The binder covered one side of an ester cyclase from Sporichthya: an exposed strand edge, the neighbouring face of the sheet and part of the N-terminal helix.

Target sequence: MSENVAAVEAALECLNKGDLDGYMALYSADAQFVGYPADVPANVAGVKAFYAGLLAGIPDLDVEAIDIFAAGARVVVRFAITGHHEGELLGAARTGHAISFEGLSILYFQDGKVAHRVTRSDENALLVQIGIIPTPSSTSG

Starting binder, a 78-residue minibinder: MYEEVIEKLKELLEAVKNGDESDLKEIVEYMIKFLEENDIEVEVVYFNKKDDSGSFKELMILFIEELIDIVKEKEEKQ

This is the structural model for those sequences.
Amino acid sequence: MSENVAAVEAALECLNKGDLDGYMALYSADAQFVGYPADVPANVAGVKAFYAGLLAGIPDLDVEAIDIFAAGARVVVRFAITGHHEGELLGAARTGHAISFEGLSILYFQDGKVAHRVTRSDENALLVQIGIIPTPSSTSG
Amino acid sequence: MYEEVIEKLKELLEAVKNGDESDLKEIVEYMIKFLEENDIEVEVVYFNKKDDSGSFKELMILFIEELIDIVKEKEEKQ
Repeated sequence: MSENVAAVEAALECLNKGDLDGYMALYSADAQFVGYPADVPANVAGVKAFYAGLLAGIPDLDVEAIDIFAAGARVVVRFAITGHHEGELLGAARTGHAISFEGLSILYFQDGKVAHRVTRSDENALLVQIGIIPTPSSTSG
Repeated sequence: MYEEVIEKLKELLEAVKNGDESDLKEIVEYMIKFLEENDIEVEVVYFNKKDDSGSFKELMILFIEELIDIVKEKEEKQ
């Protein structure tokens, strides 16, 4: 139980240092992923590439766990991602804008690794912040 | 019997879905104590660390749904 939470915390520490290989060690080789953007392959390689893109676009990326609850082989996490848009990200040239968005994940552990992750993050907030889509409060005329 | 635990968790799930944000922490704290009293261990590492309420409700809905499944799995193994 606490070994699974410790693994999550260690992985987030790696991600916050820019150590993507250390972060990805949380997942089994054939881990299944749900809730990533449609153009991201739903496997370890696709998700690793997605995070590599995030780190390149947001060099000061910080992921903070706001809630961690665990029971059995399941860990649920509410997280906040912060940083600044200082590199190319999702096709958008750097803007220097602050990044701040949240997400939720269920992590299903098997044999000390995450075998299945379901995630839901506020992708629209990110897209607004980097200028790809307009601010949601705008009324289109 | 796990049946009573499942029914209580279903009641708490509805309370979370229908409750104001101000009620959610009390509901979750009650749930954790109830589960402990029924020998279902829950580990809480961080608990609403930011004063930011929107996605906490969604997280608790997801967690309670997972808890119901865990208890059903325990019942099935009896």

The binder's strand paired with the target's around Ile68, while its third helix lay across target Phe69, Val76, Leu104 and Ile106. Nothing was measured in the laboratory: all structures were computed, and each effect was called from the predicted interface. Every mutant was built on and compared with the best design so far, the working design. Substitutions are always in the binder.

## Mutant 1

Valine 45 went to methionine, phenylalanine 63 to leucine and isoleucine 70 to lysine. Val45 had touched target Val5 and Ile68, Phe63 had covered Phe69, Ala70, Ala71 and Val76, and Ile70 had met Ala71 and Arg74.

The modelled interface deteriorated sharply, leaving no reliable placement. Shrinking the aromatic residue or bringing lysine near target Arg74 may have contributed.

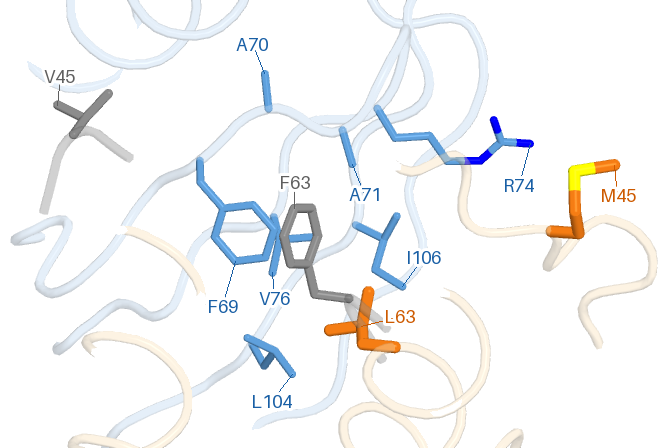
Phenylalanine 63 to leucine and valine 45 to methionine, with target Phe69 and Val76; old side chains are gray, new ones orange and target residues blue. In every panel, a dashed line is a polar contact in that particular model; the text counts only contacts that most of the models share.

## Mutant 2

Phenylalanine 47 became leucine, lysine 49 valine and glutamate 73 aspartate. Phe47 had rested on target Phe69, Lys49 had salt-bridged Glu64 and hydrogen-bonded to the Ala65 and Ile66 backbone, and Glu73 had paired with Arg74.

This mutant came out far behind in the prediction. Leu47 and Asp73 kept their partners, but Val49 lost the lysine's bonds and neighbouring Lys50 also let go of target Glu64, suggesting that the loop had come loose.

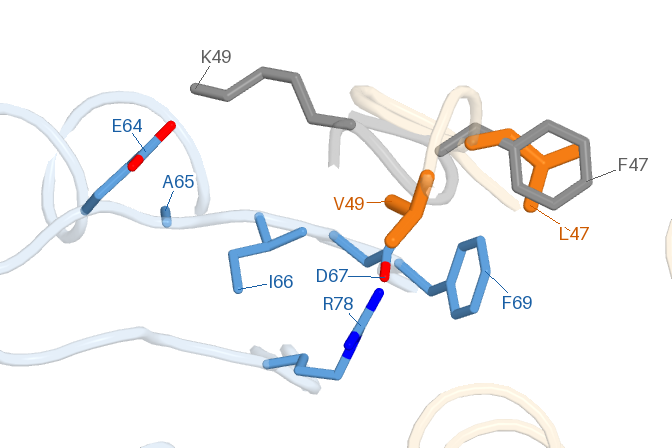
Lysine 49 to valine and phenylalanine 47 to leucine, with target Glu64, Ile66 and Phe69.

## Mutant 3

The substitutions were aspartate 52 to serine, glutamate 66 to serine and leucine 67 to isoleucine. Asp52 had sat near the like-charged target Glu102, and Leu67 had grazed Ala71. Glu66 had lain against Ile106, salt-bridged Arg74 and hydrogen-bonded to Tyr108.

The result was a predicted loss. The repulsion disappeared and Ile67 settled against target Ala71, but Ser66 kept only a backbone hydrogen bond to Arg74. Losing the glutamate's reach and charge probably outweighed those benefits.

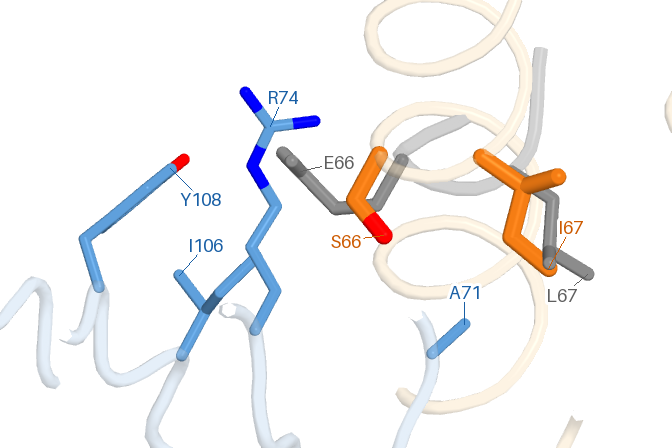
Glutamate 66 to serine and leucine 67 to isoleucine, with target Ala71, Arg74 and Tyr108.

## Mutant 4

Tyrosine 46 went to glycine, and leucines 59 and 62 to lysine. Tyr46 had hydrogen-bonded to target Glu9 and lain along Ala65, Asp67 and Ile68. Leu59 had sat among Asp67, Phe69, Val76 to Arg78 and Leu104, and Leu62 on Leu104 and Ile106.

By the model, binding became far less likely, and no dependable pose emerged. Charges on a largely hydrophobic patch, plus a flexible glycine in the strand, could explain it.

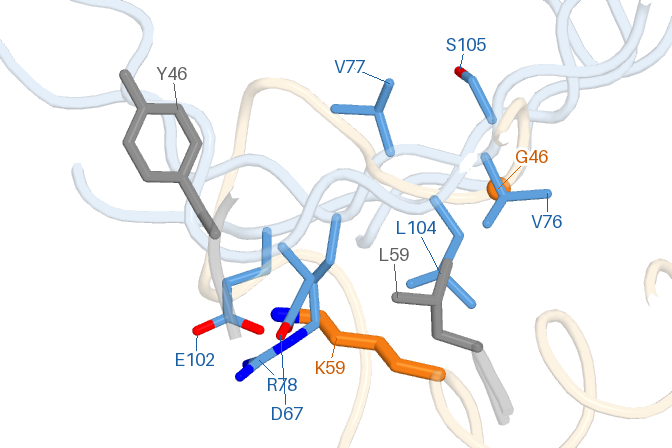
Leucine 59 to lysine and tyrosine 46 to glycine, laid onto the earlier pose, with target Val76, Arg78 and Leu104.

## Mutant 5

Tyrosine 46 became leucine, lysine 50 aspartate and leucine 59 lysine. Tyr46 had bonded to target Glu9, Lys50 had paired with Glu64, and Leu59 had occupied the sheet face.

The predicted loss was large, again without a trustworthy pose. Lys59 was the shared suspect, though Asp50 might also have repelled target Glu64.

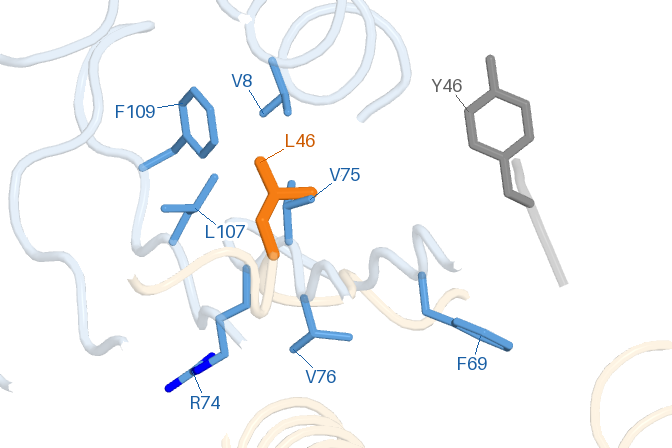
Tyrosine 46 to leucine, laid onto the earlier pose, with target Val8, Phe69 and Val76.

## Mutant 6

Glutamate 43 went to tyrosine, valine 45 to leucine and lysine 49 to isoleucine. Glu43 had contacted target Met1, Ser2, Val5 and the Ala70 backbone, Val45 had paired with Ile68, and Lys49 had held Glu64.

These were expected to hurt badly, and the binder could not be placed with confidence. Disturbing both ends of the strand pairing may have been too much.

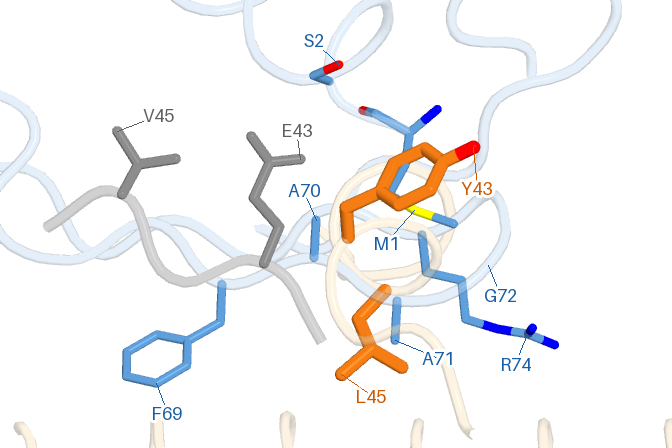
Glutamate 43 to tyrosine and valine 45 to leucine, laid onto the earlier pose, with target Met1, Ser2 and Ala70.

## Mutant 7

Tyrosine 46 became glutamate, asparagine 48 glycine and leucine 59 phenylalanine. Tyr46 and Asn48 had hydrogen-bonded to target Glu9 and Arg78 respectively, and Leu59 had lain by Phe69 and Val76.

The modelled interface deteriorated. Phe59 kept the leucine's partners, but Gly48 lost the bond to target Arg78 and Glu46 brought a negative charge near Glu9, both plausible costs.

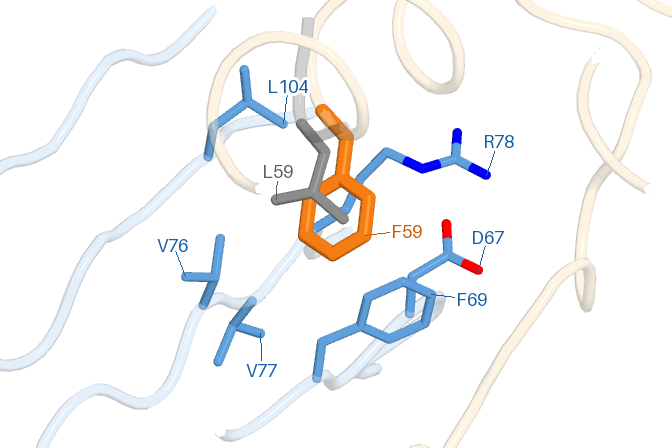
Leucine 59 to phenylalanine, with target Phe69, Val76 and Leu104.

## Mutant 8

Tyrosine 46 went to leucine, serine 55 to glycine and isoleucine 70 to leucine. Tyr46 had bonded to target Glu9, Ser55 to Arg78 and Glu102, and Ile70 had touched Ala71 and Arg74.

This mutant came out ahead in the prediction and became the working design. Leu46 lay along target Ala65 to Ile68, keeping the backbone pairing, while Gly55 made little contact and Leu70 rested on Ala71. The lost side-chain hydrogen bonds were evidently dispensable, though the contacts did not explain the gain. Leu46 alone was thus unlikely to have sunk mutant 5.

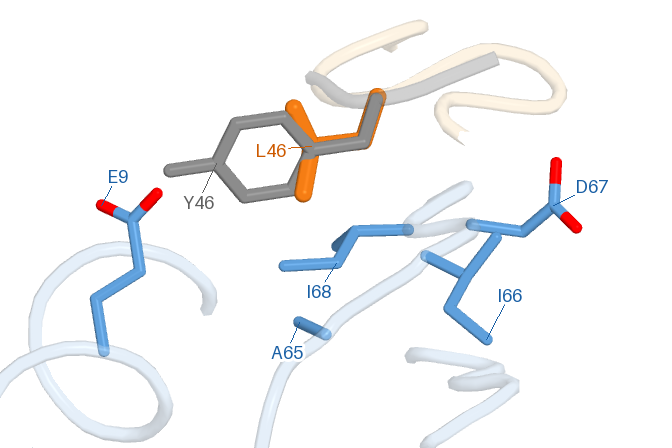
Tyrosine 46 to leucine, with target Glu9 and Ala65 to Ile68.

## Mutant 9

Valine 45 became isoleucine, phenylalanine 47 lysine and leucine 59 alanine. Val45 had met target Val5 and Ile68, Phe47 had touched Phe69, and Leu59 had reached across the sheet face.

The modelled interface improved, and this became the working design. Ile45 kept the backbone bond to target Ile68, and Lys47 hydrogen-bonded to the Ala65 and Ile66 backbone. Leu46 shifted onto target Phe69, which was also Ala59's only partner, and Leu62 gained Val76. The strand apparently settled differently, perhaps helped by the room alanine left.

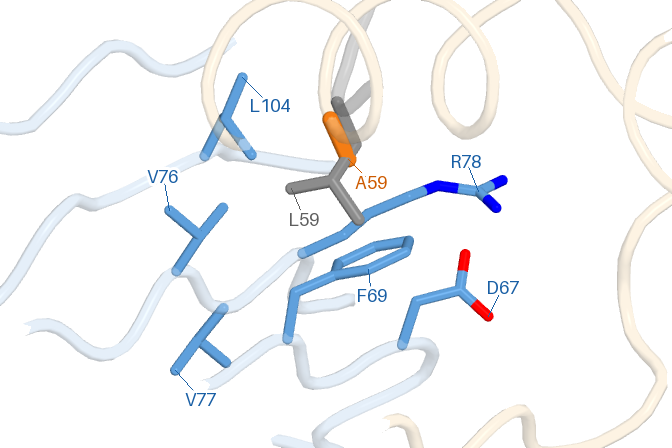
Leucine 59 to alanine, with target Phe69, Val76 and Leu104.

## Mutant 10

Valine 42 went to glutamine, aspartate 52 to tyrosine and glutamate 66 to aspartate. Val42 had brushed target Met1, Ala70 and Ala71, Asp52 had no stable partner, and Glu66 had linked Arg74 and Tyr108.

A large predicted loss followed, with no credible pose. Aspartate may have been too short to replace Glu66, although the other substitutions could not be cleared.

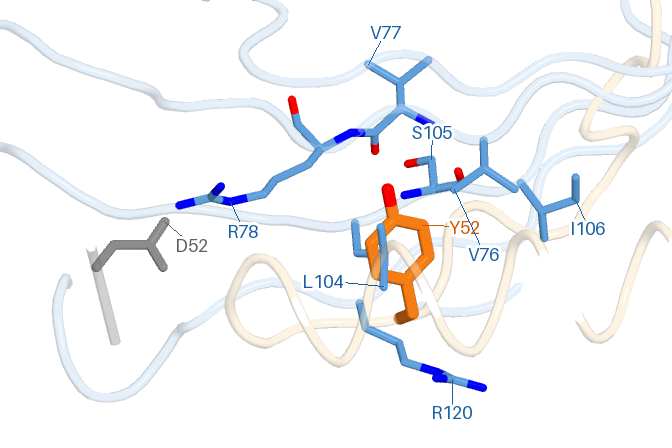
Aspartate 52 to tyrosine, laid onto the earlier pose, with target Arg78, Leu104 and Arg120.

## Mutant 11

Valine 42 became alanine, glutamate 43 aspartate and phenylalanine 56 arginine. Val42 had been peripheral, Glu43 had touched target Met1, Ser2 and Val5, and Phe56 had covered Asp67 and Phe69.

The prediction was essentially unchanged, so the working design stayed. Ala42 remained peripheral, and Asp43 kept the backbone bond to target Ala70. Arg56 salt-bridged target Asp67 but left Phe69 and approached Arg78, probably an even trade.

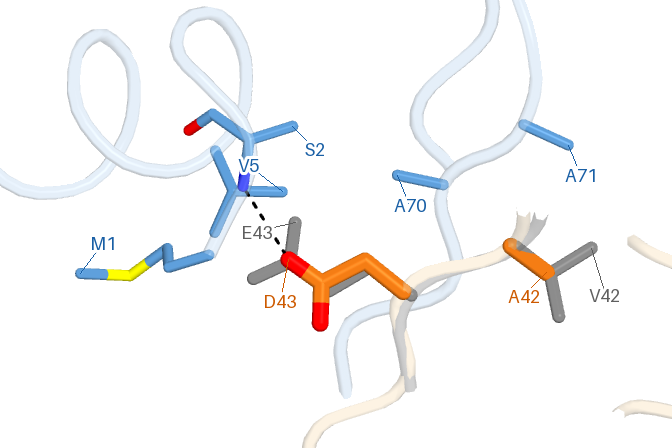
Glutamate 43 to aspartate and valine 42 to alanine, with target Met1, Ser2 and Ala70.

## Mutant 12

Lysine 47 went to valine, aspartate 52 to asparagine and aspartate 69 to tyrosine. Lys47 had bonded to the target's Ala65 and Ile66 backbone, Asp52 had been free, and Asp69 had grazed Arg74.

The mutant was much less likely to bind, by the model. Asn52 gained a hydrogen bond to target Glu102, and Tyr69 stayed marginal. Val47 touched target Ile66 but lost the lysine's hydrogen bonds, the likeliest cost even though Asn48 took over the Ile66 pairing.

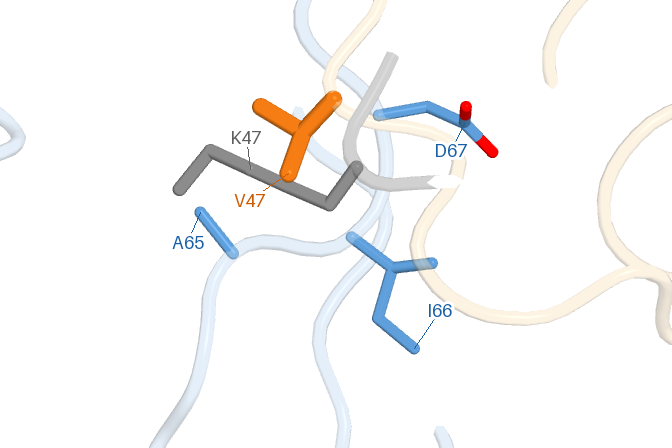
Lysine 47 to valine, with target Ala65 to Asp67.

## Mutant 13

Lysine 49 and phenylalanine 56 became arginine, and leucine 62 isoleucine. Lys49 had held target Glu64 and Ile66, Phe56 had met Asp67 and Phe69, and Leu62 had covered Val76, Leu104 and Ile106.

The modelled interface held level, and nothing was carried forward. Arg49 kept its salt bridge, Arg56 again paired with target Asp67, and Ile62 lost only Leu104. Preserving the chemistry at 49 and 62 seemed sufficient.

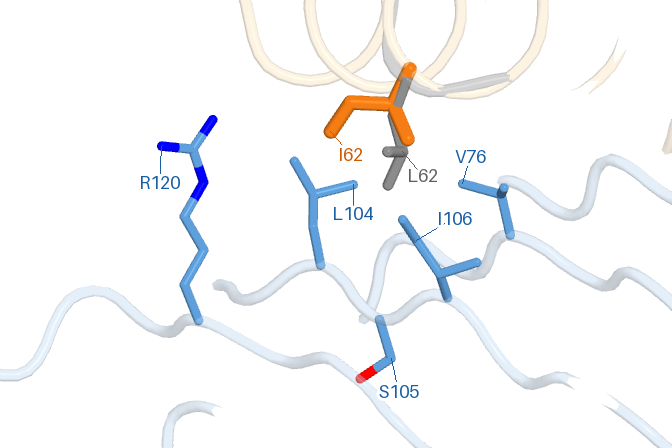
Leucine 62 to isoleucine, with target Val76, Leu104 and Ile106.

## Mutant 14

Isoleucine 45 went to proline, leucine 46 to alanine and glycine 55 to arginine. Ile45 had paired with target Ile68, Leu46 had touched Asp67 and Phe69, and Gly55 had skirted Arg78 and Glu102.

It fell far behind in the prediction. Arg55 salt-bridged target Glu102, but Ala46 lost steady contact, and the backbone bonds from Pro45 to Ile68 and Lys47 to Ile66 were absent. Proline, lacking an amide hydrogen, probably disrupted the pairing.

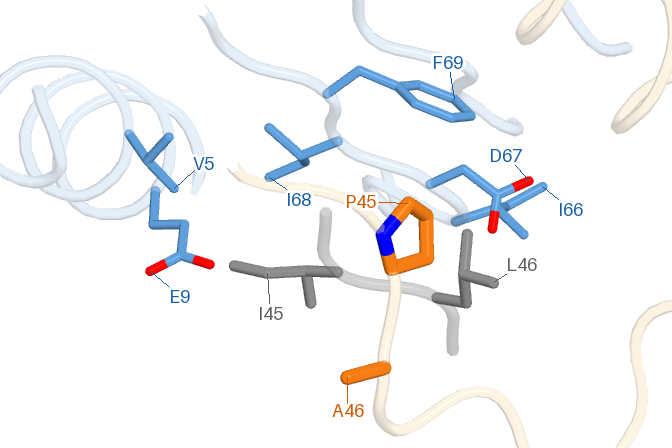
Isoleucine 45 to proline and leucine 46 to alanine, with target Ile66 to Phe69.

## Mutant 15

Glutamate 43 became histidine, glycine 55 serine and aspartate 69 glutamate. Glu43 had met the target's N-terminus and Ala70, Gly55 had skirted Arg78 and Glu102, and Asp69 had grazed Arg74.

The combination was expected to hurt. His43 lost target Val5, Ser55 regained its hydrogen bonds, and Glu69 stayed marginal. Ala59 and Leu70 left target Phe69 and Arg74 respectively, so the helix may have sat less snugly.

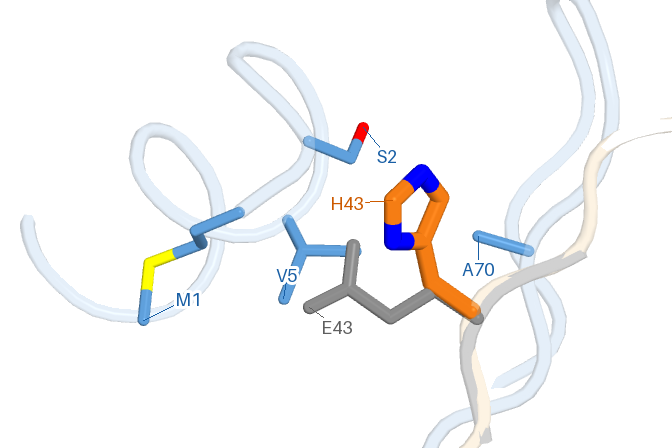
Glutamate 43 to histidine, with target Met1, Ser2, Val5 and Ala70.

## Mutant 16

Lysine 47 went to leucine, phenylalanine 56 to tyrosine and glutamate 66 to alanine. Lys47 had bonded to the target's strand edge, Phe56 had covered Asp67 and Phe69, and Glu66 had held Arg74 and Tyr108.

The modelled interface deteriorated severely. Tyr56 kept its partners, but Leu47 and Ala66 made none of their predecessors' polar bonds, probably loosening both strand and helix.

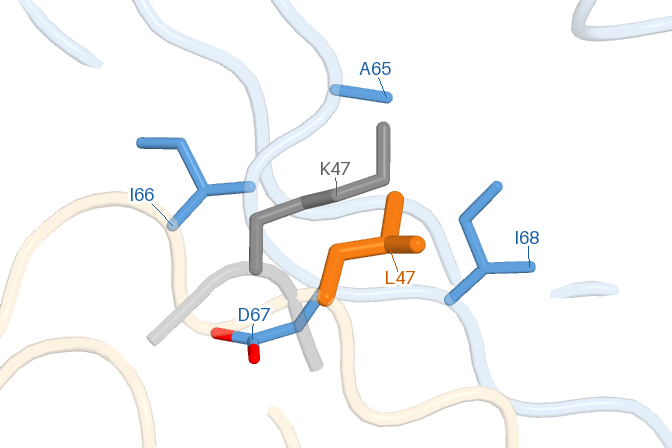
Lysine 47 to leucine, with target Ala65 to Ile68.

## Mutant 17

Lysine 47 became glutamate, glutamate 66 asparagine and leucine 70 phenylalanine. Lys47 had bonded to target Ala65 and Ile66, Glu66 to Arg74 and Tyr108, and Leu70 had touched Ala71 and Arg74.

The predicted loss was large. Phe70 added target Gly72, but Glu47 lost Ala65, and Asn66 kept Tyr108 without the Arg74 salt bridge. That missing bridge, and a new acid beside an acidic target edge, were the likely causes.

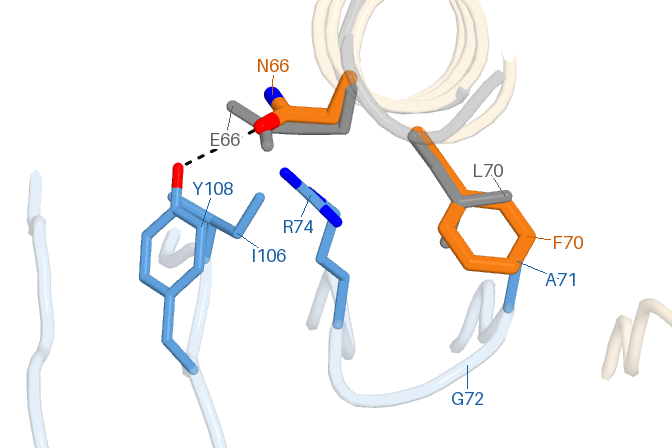
Glutamate 66 to asparagine and leucine 70 to phenylalanine, with target Gly72, Arg74 and Tyr108.

## What the target wants

Mutant 9 was the best overall, carrying Ile45, Leu46, Lys47, Gly55, Ala59 and Leu70. Its interface was confidently modelled, and it came out far ahead of the start in the prediction.

Final sequence: MYEEVIEKLKELLEAVKNGDESDLKEIVEYMIKFLEENDIEVEVILKNKKDDSGGFKEAMILFIEELIDLVKEKEEKQ

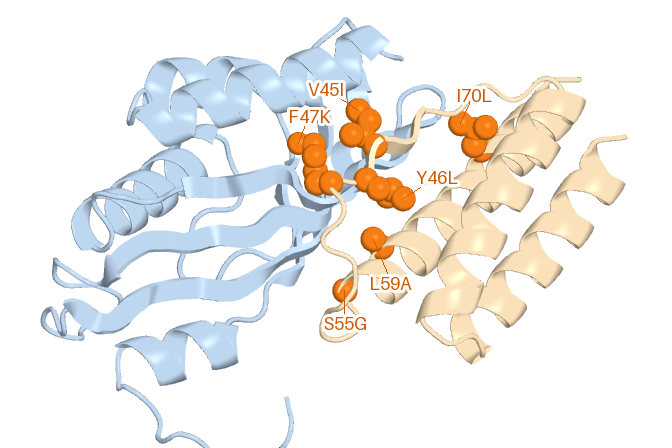
The final complex, with the target pale blue, the binder pale orange and side chains that differ from the start as orange spheres.

Because substitutions always came in groups, individual preferences remained inferences. The predictions favored a binder strand with backbone bonds from positions 43, 45 and 47 to target Ala70, Ile68 and Ile66. Leucine suited 46, lysine suited 47, and either lysine or arginine at 49 served target Glu64.

On the helix, they favored hydrophobic cover of target Phe69, Val76 and Ile106 by the binder's Met60, Leu62 and Phe63, with alanine sufficient at 59 and arginine tolerated at 56. An acid at 73 and glutamate at 66 met target Arg74; every mutant that replaced Glu66 came out behind. The predictions argued against proline or glycine in the strand, lysine on the hydrophobic patch, acids near target Glu9 or Glu64, and giving up the strand-edge bonds for new polar contacts at Glu102.